Side-chain replacements in a minibinder against a TetR/AcrR family regulator

The surface that this binder covers on its target, a TetR/AcrR family transcriptional regulator, is mostly helical. One part presents two tyrosines, with an arginine on one side and a short loop leading to an aspartate on the other. A helical stretch from much later in the chain completes the site, contributing a phenylalanine, a threonine and another arginine. Every effect on binding described here, like every structure, is predicted by computation and has not been measured.

The target sequence: MPDKRRLILDAAVRVFARQGFHACRVSDIADEAGVAYGLVYHYFASKDEVLNTLFLERWNVMLEHIREVDAKPLPVREKLAAIAAFIIDSYRHDPDLMKVIIVEVTRAANSFGQTHLAEIRTAYELIGGIVAKAQADGDFKDEIEARFAAMAFYGTIEQLLTGWIFGLLPQGAEEFERAKWLVVETVCGGLEHGGEGARRSREGPAGAHQHARGGAAK

The starting binder, 67 residues long: NNLTKAEKEAIYLDKLDGLKDSEDEIKERKKDSDDKDIRKDSQQIIKMIQQKIKDLKQYYRDHIEPL

The binder lays two helices across this surface. On the first, Glu7 forms a salt bridge with target Arg121, Ile11 rests on target Thr115, and Asp14 lies near target Asp48. Further along, Leu19 and Ser22 meet target Ala45, Glu25 reaches the target segment from Arg25 to Ser27, and Ser22, Ile26 and Arg29 between them cover target Tyr37 and Tyr41. The second helix sets Ile45 and Ile49 against target Tyr41, and Lys52 against target Ala45. Each trial is compared with the parent sequence, meaning the best design up to that point.

The first trial is p.Ile11Thr + p.Lys52Ile, and predicted binding is greatly reduced. The variant cannot be placed on the target with confidence, so there are no new contacts to inspect. Threonine offers target Thr115 less nonpolar surface than isoleucine does, while a branched isoleucine on the second helix may not reach target Ala45 as the long lysine does. Either replacement could be responsible, and neither is kept.

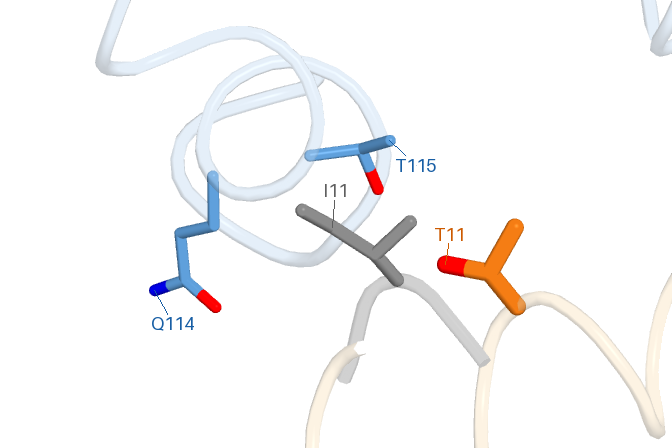
Binder p.Ile11Thr beside target Gln114 and Thr115, with the old side chain in gray, the new one in orange and the target residues in blue. Dashes in these pictures mark polar contacts in a single prediction; only those that persist from model to model count as bonds in the text.

Next comes p.Asp14Gln, on the first helix, which comes out far ahead in the prediction. The original aspartate holds its negative charge close to that of target Asp48. Glutamine is neutral and one carbon longer, and it settles against target Phe112 and Thr115. The gain probably reflects both relief from repulsion and the added packing, although this single replacement cannot tell them apart. The variant becomes the parent sequence.

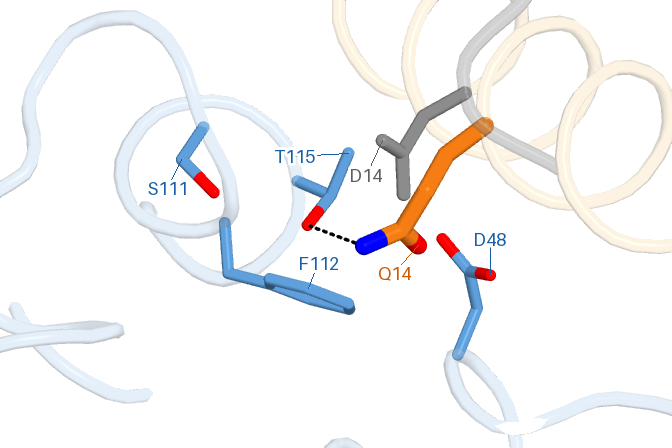
Binder p.Asp14Gln with target Asp48, Ser111, Phe112 and Thr115.

One helical turn along, p.Gly18Glu is expected to hurt badly. The parent's glycine only grazes target Ser46 and Asp48, and with glutamate there the model finds no reliable arrangement of the complex. A glycine with so little contact may still mark a close approach that leaves no room for a side chain. Glutamate would also bring negative charge back toward target Asp48. The binder keeps Gly18.

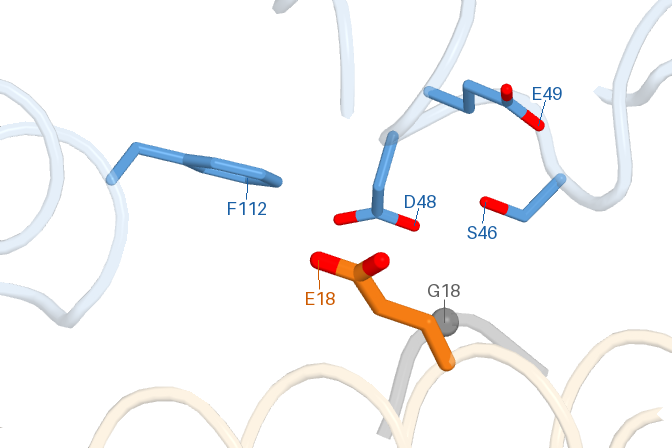
Binder p.Gly18Glu with target Ser46, Asp48, Glu49 and Phe112.

The pair p.Ile11Leu + p.Glu25Tyr falls far behind in the prediction, with no dependable binding geometry. In the parent sequence, Glu25 lies against target Arg25, Val26 and Tyr37, forms a salt bridge with that arginine, and hydrogen bonds to that tyrosine and to the backbone of target Val26 and Ser27. A bulky, neutral ring is unlikely to reproduce what the carboxylate does there. Leucine also changes the shape presented to target Thr115, so the loss cannot be assigned to one position. Both replacements are dropped.

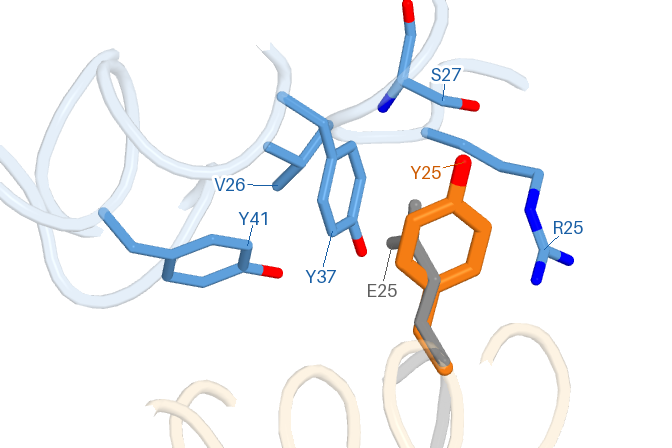
Binder p.Glu25Tyr, overlaid on the parent's pose, with target Arg25, Val26, Ser27, Tyr37 and Tyr41.

With p.Asp62Glu, toward the end of the second helix, predicted binding is essentially unchanged. Neither side chain makes a lasting contact with the target, and the charge is the same, so an extra methylene presumably matters little. The parent sequence stays as it is.

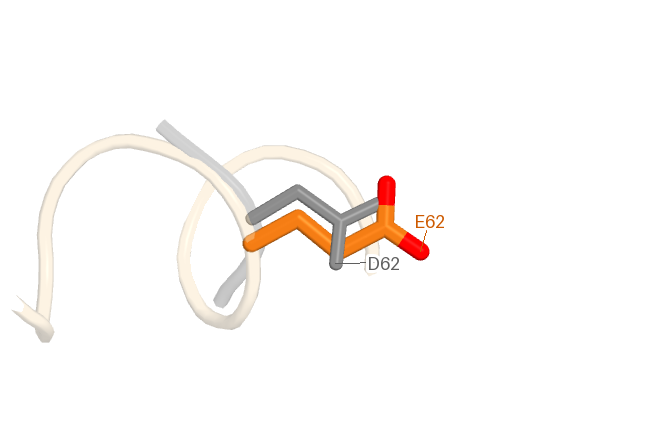
Binder p.Asp62Glu, with no target residue near enough to draw.

In p.Ala10Leu + p.Arg29Val, both on the first helix, predicted binding is reduced. Binder Ala10 only brushes target Gln114 and Thr115, whereas leucine makes fuller contact with Gln114. Valine still meets target Tyr37, as the arginine does. Elsewhere, binder Glu25 gains a hydrogen bond to target Ser27, and binder Asp21 no longer sits close to target Asp48. These changes look harmless or useful, so the contacts do not explain the result. The pair is not carried forward.

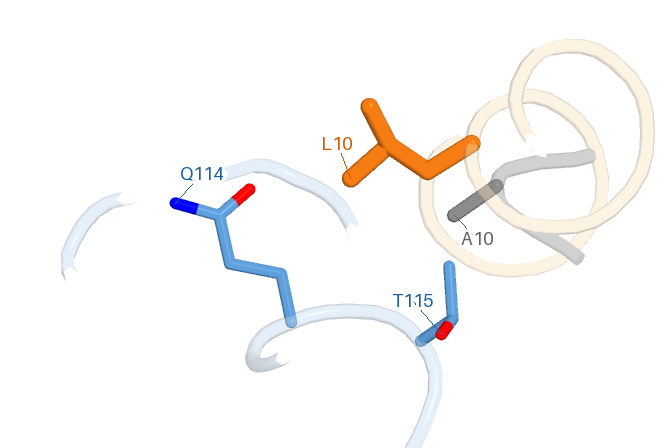
Binder p.Ala10Leu with target Gln114 and Thr115.

Tried alone, p.Arg29Gln comes out behind in the prediction. Glutamine lies against target Tyr37 just as arginine does, so simply touching the ring appears insufficient. Arginine has a long chain ending in a flat, positively charged group that can interact favorably with an aromatic face, and the shorter, neutral amide may be a poor substitute. The binder retains Arg29.

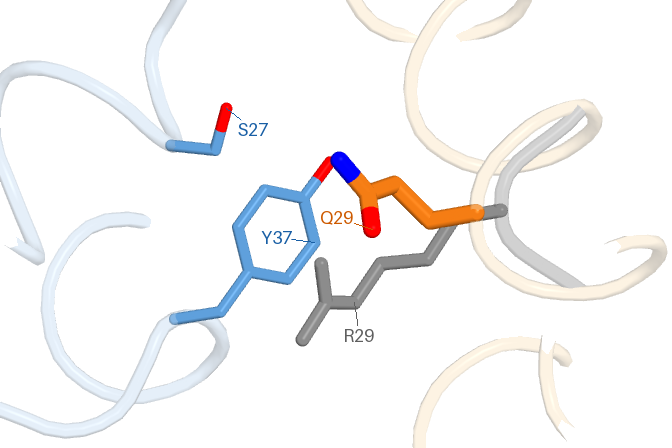
Binder p.Arg29Gln with target Ser27 and Tyr37.

At the same position, p.Arg29Leu is also expected to hurt. Leucine maintains the contact with target Tyr37 using a purely hydrocarbon side chain. Since a polar and a nonpolar replacement both fall short, the likely missing ingredient is arginine's reach or its charge. The parent sequence is unchanged.

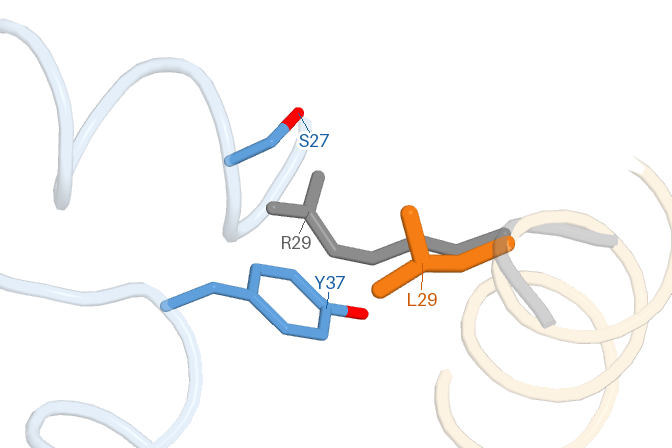
Binder p.Arg29Leu with target Ser27 and Tyr37.

The trial of p.Glu25Trp gives a large drop in predicted binding, and the binder no longer has a well-defined position on the target. Here the change at binder position 25 is isolated. Tryptophan cannot pair with the charge of target Arg25 or accept hydrogen bonds from the backbone of target Val26 and Ser27 as a carboxylate can, and its rings may not fit. The same reasoning would cover the earlier tyrosine variant. Glutamate stays.

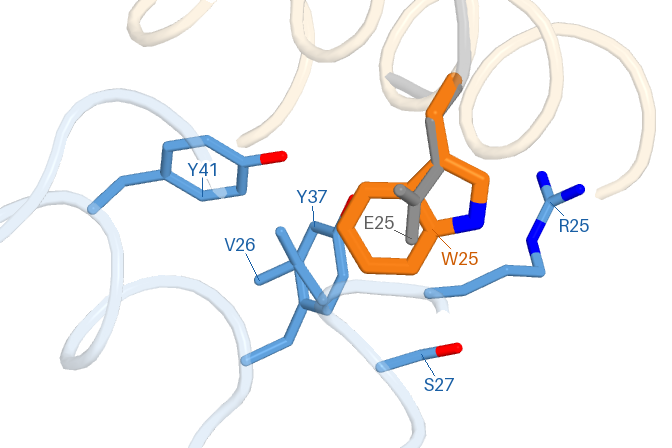
Binder p.Glu25Trp, overlaid on the parent's pose, with target Arg25, Val26, Ser27, Tyr37 and Tyr41.

Changing two neighbors, p.Glu28Arg + p.Arg29Phe, puts the design behind in the prediction. Binder Glu28 forms a salt bridge with target Arg25, while the arginine replacing it finds no stable partner on the target. Phenylalanine keeps the contact with target Tyr37. Binder Glu25 also loses its packing against target Val26, and binder Asp21 is no longer near target Asp48. The broken salt bridge is a plausible cost, but other replacements of binder Arg29 are unfavorable on their own, so the contributions cannot be separated. Neither change is kept.

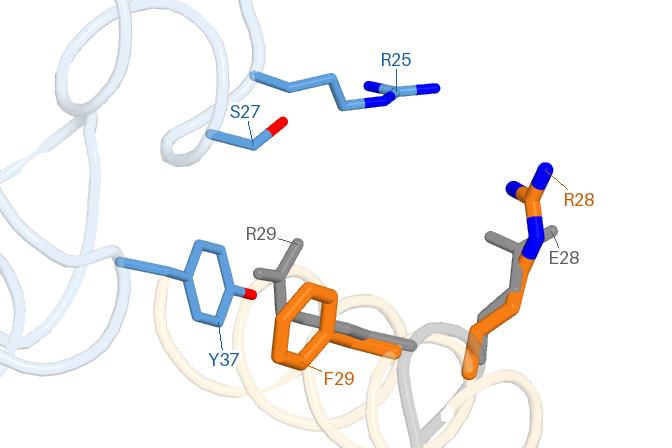
Binder p.Glu28Arg + p.Arg29Phe with target Arg25, Ser27 and Tyr37.

Near the start of the first helix, p.Ala6Glu comes out about level in the prediction. Neither alanine nor glutamate engages the target consistently, which suggests that the added charge sits outside the interface. The parent sequence keeps its alanine.

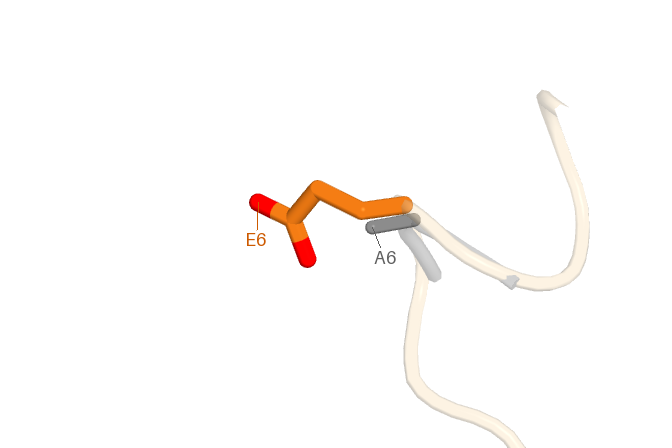
Binder p.Ala6Glu, with no target residue near enough to draw.

The combination p.Gln14Asn + p.Ile45Lys is expected to hurt severely, and it yields no trustworthy model of the complex. Asparagine retains the amide of binder Gln14 but may be too short to reach target Phe112 and Thr115. On the second helix, lysine puts a charge where isoleucine makes a nonpolar contact with target Tyr41, and burying that charge could be costly. Either or both may account for the result, and both are discarded.

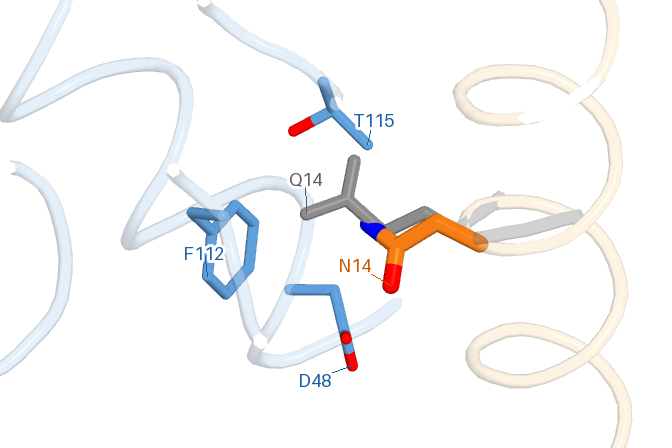
Binder p.Gln14Asn, overlaid on the parent's pose, with target Asp48, Phe112 and Thr115.

With p.Asp17Lys + p.Asp41Glu, one on each helix, predicted binding is improved. Binder position 17 has no persistent target contact before or after. At binder position 41, aspartate has none either, and the longer glutamate just reaches target Gly38. So small a difference does not explain the gain. A less negative binder may suit the area around target Asp48, and lysine and glutamate both favor helices more than aspartate does, but these are conjectures. The two replacements enter the parent sequence together.

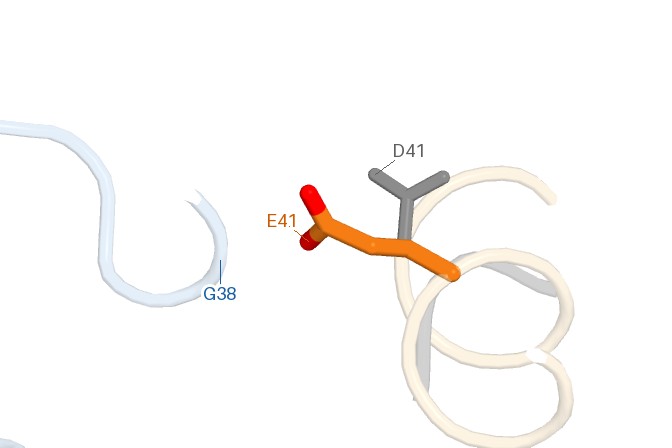
Binder p.Asp41Glu with target Gly38.

On the second helix, p.Ile45Leu is expected to help. Isoleucine contacts target Tyr41, whereas leucine spans both target Tyr37 and Tyr41. Binder Glu25 also picks up packing against target Tyr37, while binder Gln14 gives up a hydrogen bond that it makes to target Asn52 in the parent. Leucine has the same volume as isoleucine but branches farther from the backbone, which probably fits the pair of rings better. This replacement is carried forward.

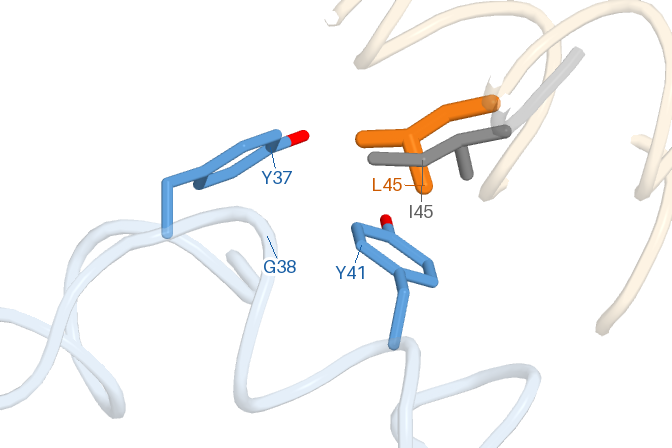
Binder p.Ile45Leu with target Tyr37, Gly38 and Tyr41.

Back on the first helix, p.Arg29Ala reduces predicted binding. Even alanine touches target Tyr37, but contacts shift across the interface. Binder Glu25 loses its hydrogen bond to target Tyr37 and gains a salt bridge with target Arg25. Binder Gln14 trades a hydrogen bond to target Asp48 for contact with target Thr115, and binder Ile49 comes away from target Tyr41. Arginine's length or charge may help seat the whole binder, which would fit every variant at this position. The replacement is not kept.

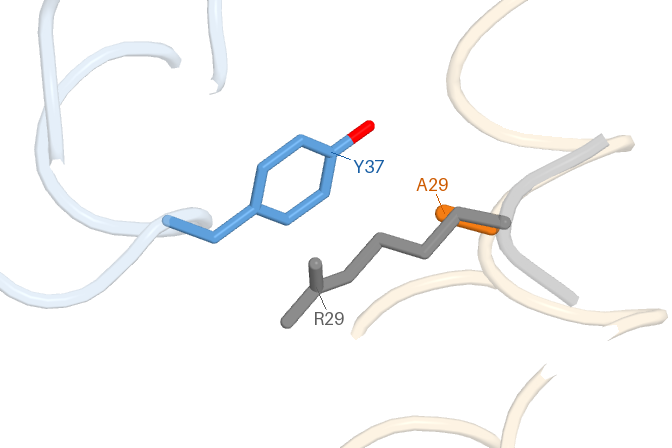
Binder p.Arg29Ala with target Tyr37.

The highest-ranked design of the series carries p.Asp14Gln + p.Asp17Lys + p.Asp41Glu + p.Ile45Leu. It comes out far ahead of the start in the prediction, and its interface is modelled with confidence.

Its sequence: NNLTKAEKEAIYLQKLKGLKDSEDEIKERKKDSDDKDIRKESQQLIKMIQQKIKDLKQYYRDHIEPL

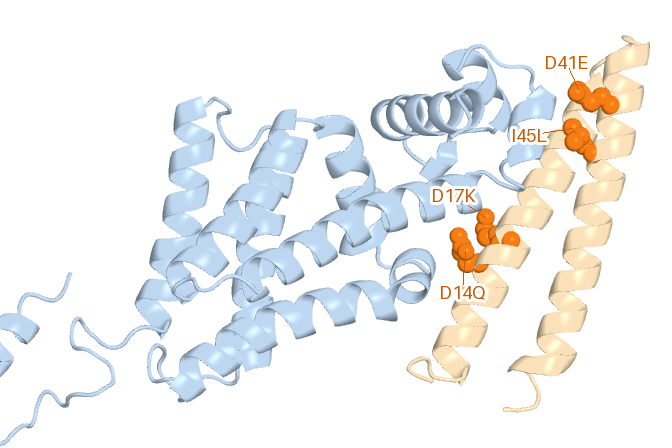
The whole final complex, with the target in pale blue, the binder in pale orange and the side chains that differ from the start as orange spheres.

Against this target, the predictions favor a binder that surrounds target Tyr37 and Tyr41 with well-fitted nonpolar side chains. Binder Ile26 and Leu45 contact both rings, and binder Met48 and Ile49 add to the cover of target Tyr41. At binder position 29, arginine is preferred to glutamine, leucine or alanine. Acidic side chains suit the region around target Arg25: binder Glu25 hydrogen bonds to the neighboring target backbone, and binder Glu28 supplies a salt bridge. Beside target Asp48 and Phe112, the preference is for a neutral glutamine at binder position 14, which hydrogen bonds to the first and lies against the second.

The best design also retains binder Glu7 against target Leu117 and Arg121, binder Ile11 against target Thr115, and binder Ser22 and Lys52 at target Ala45, although no trial tests these individually. Binder Lys17 and Glu41 are supported only as a pair. The predictions argue against an acidic residue at binder position 14 or 18, a large aromatic one at position 25, and the removal of Arg29. Less certainly, because the evidence comes from paired replacements, they also disfavor a positive charge at binder position 28 or 45.